Client: A histidine sits on one strand of my target, near small serines and a valine, where a binder helix lies across the sheet. The target is a C1q domain-containing protein from Mytilus galloprovincialis, possibly just one domain of it.

Target sequence: MTIDSNRRLSELETNKSGRILQHQIYTNNQLMKLQKTYNASLKKIRGAGTLNGEQVVLMAHATFISSNVIQFNDVKLSFGINNLATSKSNGKFVCEKDGTYLVSVSLSIRLTDSDGAFCIQHNGALYSCTESPHGNEWHSYSTTIVMNLKKNDTVWVIHNSSVEKGRYSHFVIIKIY

Starting minibinder, 63 residues: MSERRRLRVRIRVSDGHVTATLSFDDDGILEILAASPKPLDDEEFLELLQQAIEAIRALLRRR

Computed backbone of the complex, before any changes:
Amino acid sequence: MTIDSNRRLSELETNKSGRILQHQIYTNNQLMKLQKTYNASLKKIRGAGTLNGEQVVLMAHATFISSNVIQFNDVKLSFGINNLATSKSNGKFVCEKDGTYLVSVSLSIRLTDSDGAFCIQHNGALYSCTESPHGNEWHSYSTTIVMNLKKNDTVWVIHNSSVEKGRYSHFVIIKIY
Amino acid sequence: MSERRRLRVRIRVSDGHVTATLSFDDDGILEILAASPKPLDDEEFLELLQQAIEAIRALLRRR
């Protein structure tokens, strides 16, 4: 191996390290941007009507579907939830503190044969349903509601159709009051 | 006793548009339903959510 070959190998390793570092910087910047956007949104919800010491926040992506319940096990943010393990076991958010909550669900859906729907359930009853018309392309459909929850209430999402799991899926719960 | 009302709007999210229907009464917003002609990633969804929050705050302030 010549001196020129050693120099070219060192340059290749330096360029590879630079690309890895660049990817890490890009990924960290996107996470910081997401957190800034989320914190700004939370600050607007919690404005003058928000009281101290009762923050509850959940944001998650869908991972799989079991018994028609969408499992949002990929938790991106969680504050003020003592028993998140129960929610991860059955896909149901369990309210720990009485209050008024913002609940938002966004799903990417592509149905080629027939229309579908997903619904937010509260204690086993349908609360809000969103229709997803059939078509050949992926579309996002979302529902944002404000609901009063009592301790031990459950909130979950059911569906009758194909749903894209991962980064195009969102389940958000925020205690407003 | 409160009468439910609906308002349809178009909301810009990044380079696209989302159509949304706000259902509300005298007590506040009951639900916001939105449809996007493309999948929404985290950043785009949070942008939509931020606009939904502003609408909720505006209606709450009127009380």

Consultant: That is the target's His170. The binder's first helix covers it, while the binder's third strand pairs with the target strand running from Ser140 to Thr144. Every structure and outcome here is computed, and none is measured. Each round is compared with the incumbent, the best design so far.

Client: If the binder carries p.Leu33Tyr+p.Phe45Thr, does its predicted binding get stronger?

Consultant: No, it is predicted to weaken greatly, so the starting design stays. The binder's strand residue Leu33 rests on target Thr143, and its helix residue Phe45 on target Ser106, His170 and Val172. The variant has no reliable pose. Threonine may be too small to replace the ring, but the two changes cannot be separated.

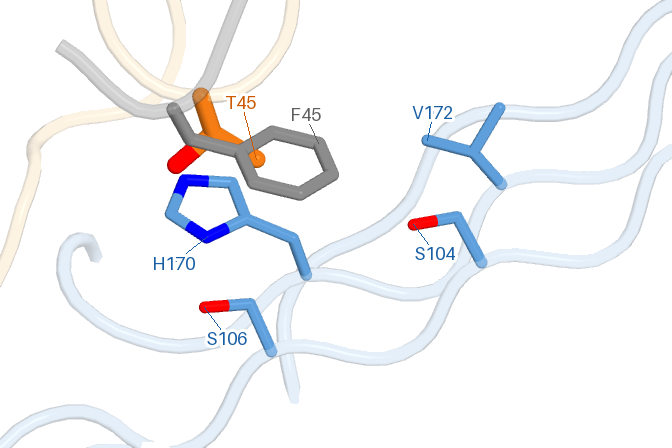
The p.Phe45Thr change is overlaid on the earlier pose near target Ser104, Ser106, His170 and Val172, with the old side chain gray, the new one orange and target residues blue. Only one of the repeated predictions is pictured each time, with dashes for its possible hydrogen bonds; the discussion ignores those that don't recur across predictions.

Client: True or false: p.Ser2Pro+p.Asp41Ala boosts predicted affinity.

Consultant: True, predicted affinity rises, and this becomes the incumbent. Binder position 2 makes no lasting target contact either way. In the loop before the helix, Ala41 lies against target Tyr168, as the aspartate does. Binder Asp42 gains contacts with target Tyr38 and the Arg167 backbone, and binder Leu46 reaches target Ser41, though binder Pro39 leaves target Ser108. An uncharged residue may suit the tyrosine ring better, but neither change is isolated.

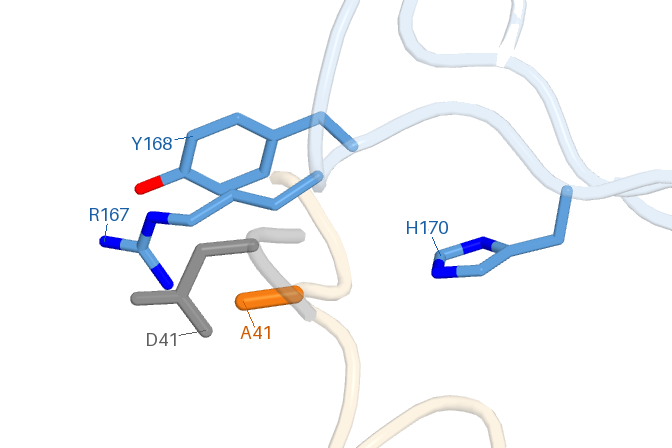
The p.Asp41Ala change is shown with target Arg167, Tyr168 and His170.

Client: Does p.Leu40Ile+p.Asp42Glu bind less or more avidly than the incumbent?

Consultant: Far less avidly, by prediction, so it is dropped. Isoleucine at binder loop position 40 keeps leucine's contacts with target Ser140. At the start of the helix, Asp42 hydrogen-bonds to target His61 and His170. Glu42 still touches His170 but loses those bonds. Its extra length probably misplaces the carboxylate, though the isoleucine may contribute.

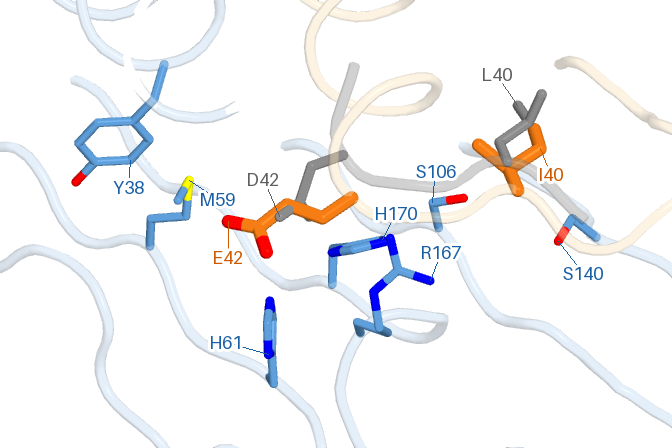
The p.Leu40Ile+p.Asp42Glu changes are shown with target His61, Ser140, Arg167 and His170.

Client: Would p.Phe45Arg strengthen binding?

Consultant: No, modelled binding becomes much weaker, and the incumbent stays. The binder's ring covers target Ser106, His170 and Val172, whereas arginine yields no dependable pose. This change comes alone, so the position clearly matters to the prediction. A flexible, charged chain presumably fits poorly where a flat, nonpolar one sits.

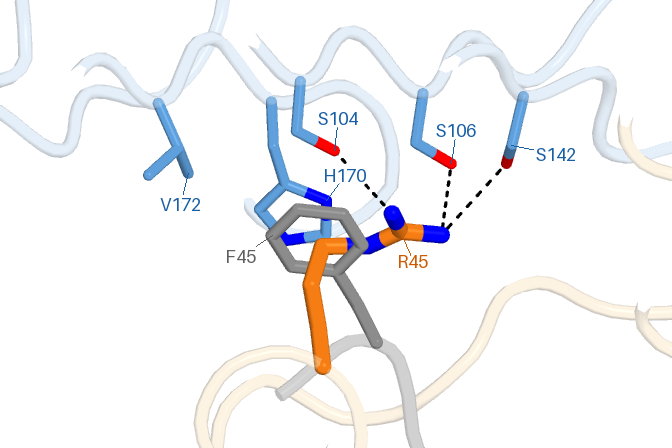
The p.Phe45Arg change is shown with target Ser104, Ser106, Ser142, His170 and Val172.

Client: True or false: p.Glu31Arg+p.Leu40Ile+p.Arg57Ile raises affinity.

Consultant: False; computed affinity falls, and none is kept. On the binder's strand, Arg31 retains glutamate's contacts with target Ser128 and Ile145 and adds a hydrogen bond to the Cys129 backbone. Binder Ile40 keeps its hold on target Ser140. In the helix, Ile57 settles against target Ile45 and Ala48, where arginine only grazes Ala48 and Leu51. However, binder Asp42, Leu46 and Leu49 lose contact with target Tyr38, Ser41 and Ile45, respectively. The helix may shift, but these contacts identify no single cause.

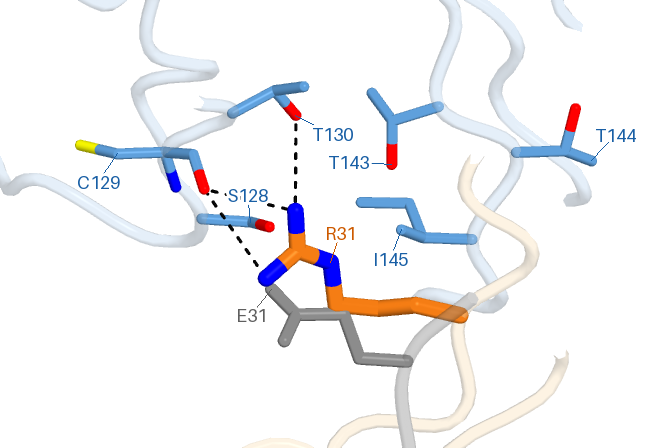
The p.Glu31Arg change is shown with target Ser128, Cys129 and Ile145.

Client: Is p.Ala35Glu a less or more avid binder?

Consultant: More avid in the model, and it is carried forward. Ala35, on the binder's pairing strand, simply rests on target Tyr141. Glutamate keeps that contact and hydrogen-bonds to target His139 and Tyr141, while binder Pro37 also meets His139. The new bonds apparently outweigh the like charge of nearby target Glu131.

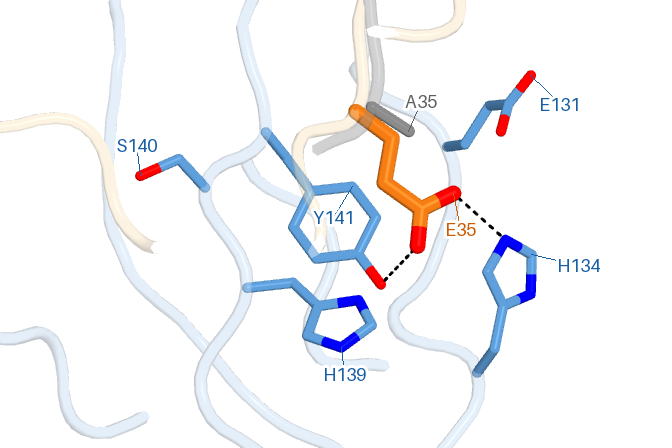
The p.Ala35Glu change is shown with target Glu131, His134, His139 and Tyr141.

Client: With p.Ala41Leu+p.Ile53Phe+p.Ile56Val, does binding get stronger?

Consultant: Yes, it is predicted to, and this is the new incumbent. Binder Leu41 extends alanine's contact with target Tyr168 to Arg167. In the helix, Ile53 touches target Ala48, whereas Phe53 reaches target Ile45, Leu102 and Val146, a hydrophobic patch well suited to a ring. The shorter Val56 gives up isoleucine's contact with Val146. Binder Asp42 also trades target Tyr38 and its backbone bond to Arg167 for contact with Met59. Better nonpolar packing is a plausible reason, but the credit belongs to the set.

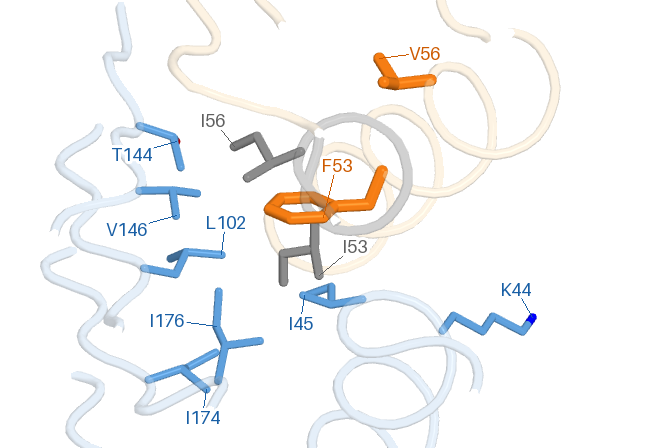
The p.Ile53Phe+p.Ile56Val changes are shown with target Ile45, Leu102 and Val146.

Client: True or false: p.Glu54Gln improves affinity.

Consultant: False; predicted affinity stays about level, so Glu54 remains. This binder helix residue forms a salt bridge with target Lys44 in the starting design, but in the incumbent it merely lies against it. Glutamine does the same, suggesting that the charge adds little.

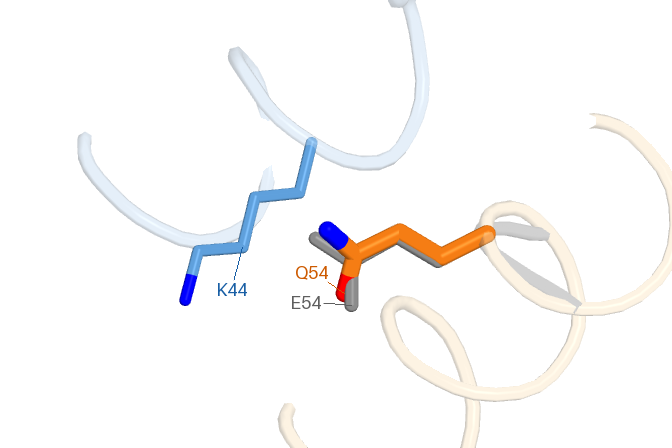
The p.Glu54Gln change is shown with target Lys44.

Client: Does p.Glu54Lys bind less or more avidly?

Consultant: About equally avidly, as computed, and the incumbent holds. Binder Lys54 loses the contact with target Lys44 and finds no steady replacement, while binder Leu40 regains packing on target Ser140. With negative, neutral and positive side chains faring alike, position 54 seems peripheral.

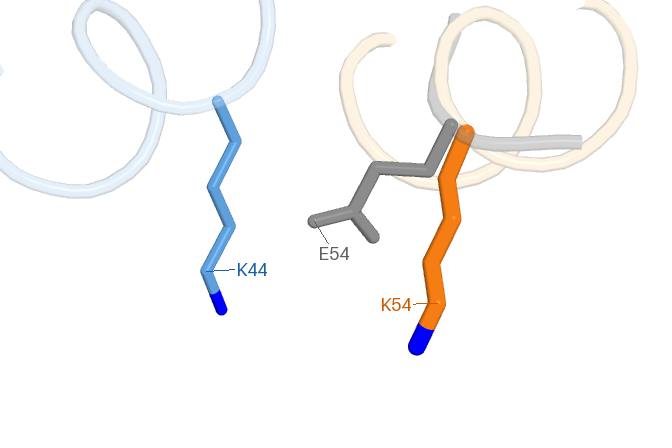
The p.Glu54Lys change is shown with target Lys44.

Client: Would the binder hold more tightly with p.Phe45Glu?

Consultant: No, predicted binding drops sharply, and the change is discarded. The incumbent's Phe45 covers target Ser104, Ser106, Ser142, His170 and Val172. With glutamate, no convincing pose emerges. Burying a charge there is probably costly, and the ring's broad surface is lost too.

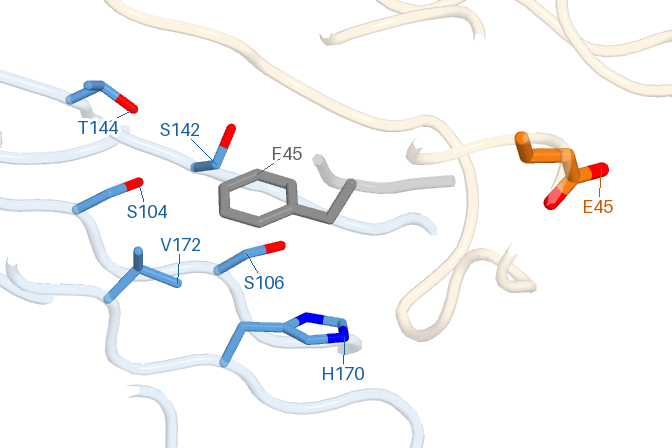
The p.Phe45Glu change is overlaid on the earlier pose near target Ser104, Ser106, Ser142, His170 and Val172.

Client: True or false: p.Leu40Thr+p.Phe45His boosts affinity.

Consultant: False; modelled affinity falls a long way, so neither is adopted. The backbone of binder Leu40 hydrogen-bonds to target Ser140 and His170, next to the patch under binder Phe45. The variant has no trustworthy placement. Histidine keeps a ring, but perhaps one too small and polar, and the branched threonine could also disturb the loop.

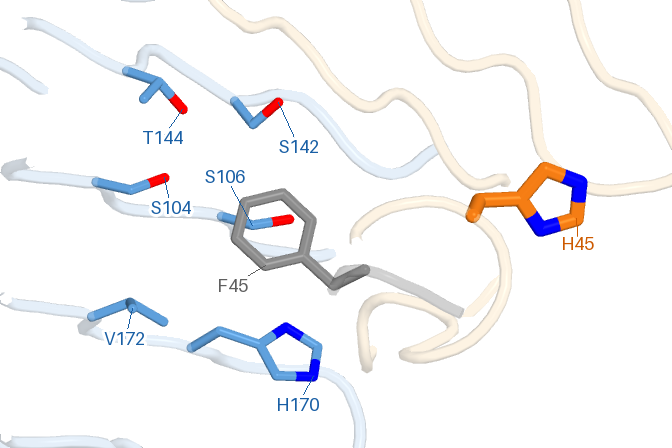
The p.Phe45His change is overlaid on the earlier pose near target Ser106, Ser142, His170 and Val172.

Client: Is p.Glu35Tyr+p.Phe45Thr less or more avid than the incumbent?

Consultant: Much less avid in the prediction, and the incumbent stands. Binder Glu35 now hydrogen-bonds to target His134 as well as His139 and Tyr141. The variant removes both that carboxylate and the binder's Phe45 ring, and its pose is uncertain. Thr45 also features in the first round's large predicted loss, so this says little about tyrosine at 35.

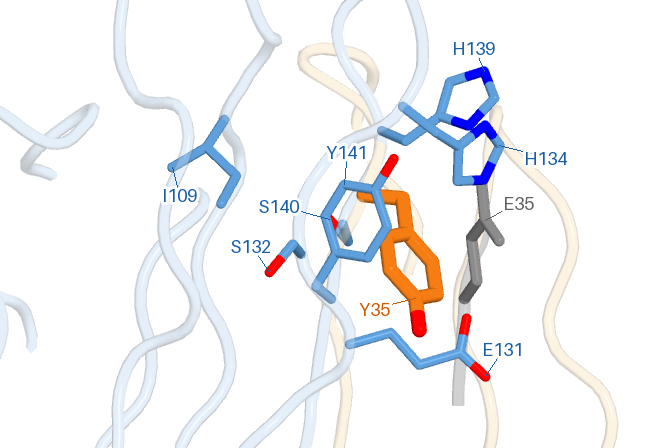
The p.Glu35Tyr change is overlaid on the earlier pose near target Glu131, His134, His139 and Tyr141.

Client: If the binder carries p.Leu40Asp+p.Asp42Leu, does binding strengthen?

Consultant: No, it is expected to weaken severely, and both are rejected. Binder Asp42 nestles against target Leu34 and Met59 while hydrogen-bonding to His61 and His170, bonds a leucine side chain cannot make. Aspartate at binder position 40 adds a charge to the loop beside target Ser140. Either could be responsible, and there is no reliable pose to tell them apart.

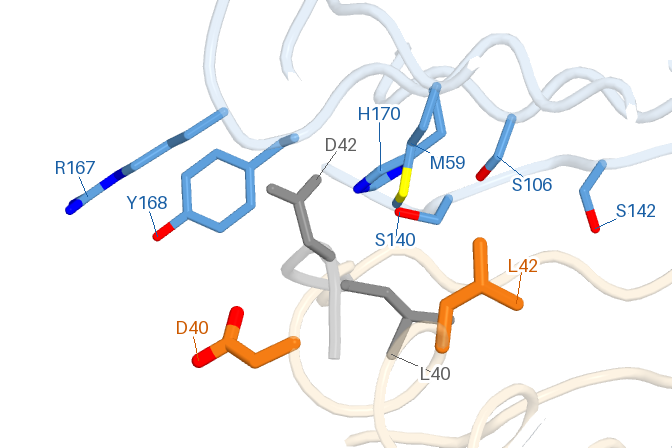
The p.Leu40Asp+p.Asp42Leu changes are overlaid on the earlier pose near target Met59, Ser140 and His170.

Client: True or false: p.Leu40Gln+p.Leu46Tyr increases affinity.

Consultant: False; computed affinity is far lower, and both leucines stay. Binder Leu40 bonds through its backbone to target Ser140 and His170, and binder Leu46, on the helix, fits against target Thr37 and Met59. The variant cannot be placed with confidence. Tyrosine may crowd that space, or glutamine may unsettle the loop.

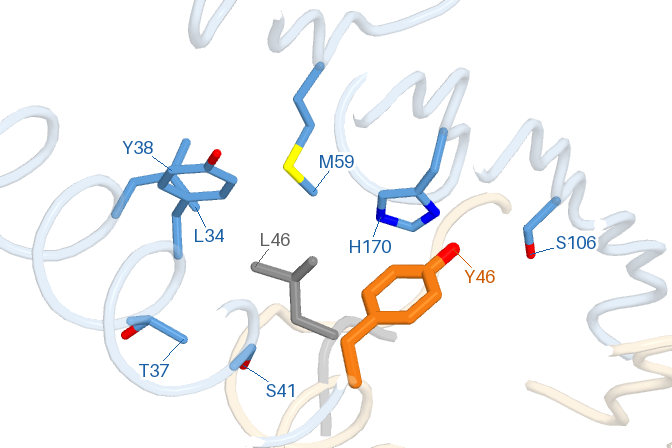
The p.Leu46Tyr change is overlaid on the earlier pose near target Leu34, Thr37, Tyr38 and Met59.

Client: Does p.Phe45Ser bind less or more avidly?

Consultant: Far less avidly, the model says, so phenylalanine stays. The binder's ring spans the target's serines, His170 and Val172, while serine gives no credible pose. Since an uncharged replacement also fares badly, charge alone cannot explain this position. The large nonpolar surface seems to be what counts.

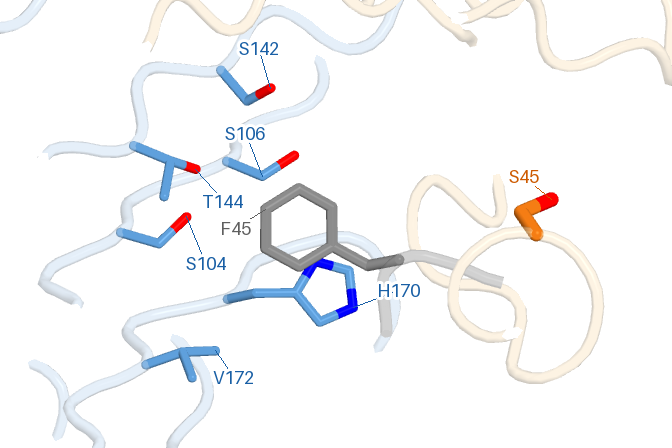
The p.Phe45Ser change is overlaid on the earlier pose near target Ser104, Ser106, Ser142, His170 and Val172.

Client: Would p.Ser36Leu make binding stronger?

Consultant: No, predicted binding weakens greatly, and it is not kept. Ser36, at the end of the binder's pairing strand, hydrogen-bonds to target Ser140 backbone to backbone. Leucine could in principle do that too, yet it gives no dependable pose. The contacts do not explain this, though bulk near the loop is a possibility.

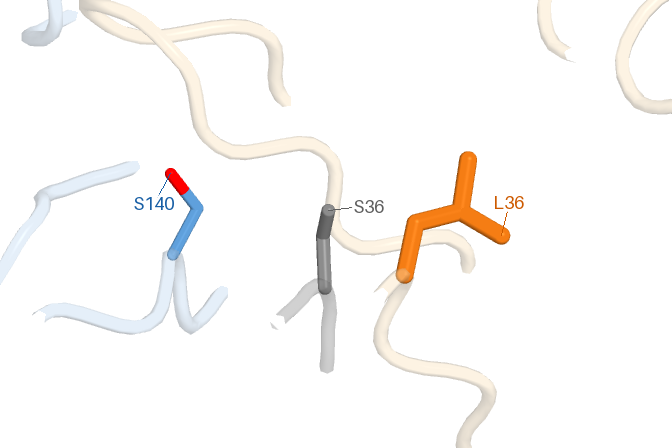
The p.Ser36Leu change is overlaid on the earlier pose near target Ser140.

Client: Which design comes out best overall?

Consultant: The incumbent from round seven, which differs from the start by p.Ser2Pro+p.Ala35Glu+p.Asp41Leu+p.Ile53Phe+p.Ile56Val. Its predicted binding is far better than the starting design's, and its interface is modelled with confidence.

Final sequence: MPERRRLRVRIRVSDGHVTATLSFDDDGILEILAESPKPLLDEEFLELLQQAFEAVRALLRRR

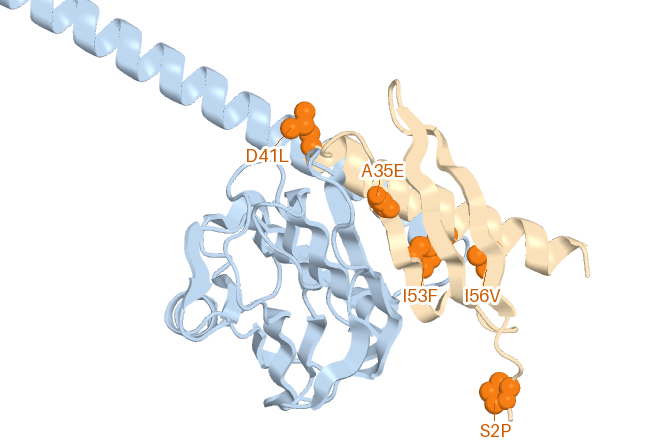
The whole final complex is shown with the target pale blue, the binder pale orange and side chains that differ from the start as orange spheres.

Client: So what does this target want from a binder?

Consultant: The predictions favor a paired strand alongside a well-packed helix. The backbones of binder Leu30, Ile32, Ala34 and Ser36 pair with target Val146, Thr144, Ser142 and Ser140. Glutamate at binder position 35 adds hydrogen bonds to target His134, His139 and Tyr141, and it is the only improvement shown by a lone change.

On the helix, they most clearly favor phenylalanine at 45, over the target's serines, His170 and Val172. Less directly, they favor a short aspartate at 42 for target His61 and His170, leucines at 40 and 46, and nonpolar side chains such as Leu41 against target Tyr168 and Phe53 against target Ile45, Leu102 and Val146. The evidence for these comes only from combined changes. Binder position 54 tolerates either charge or none.

They argue against small, polar or charged residues at binder position 45 and against leucine at 36, and they suggest caution with anything that breaks Asp42's hydrogen bonds to the target's histidines.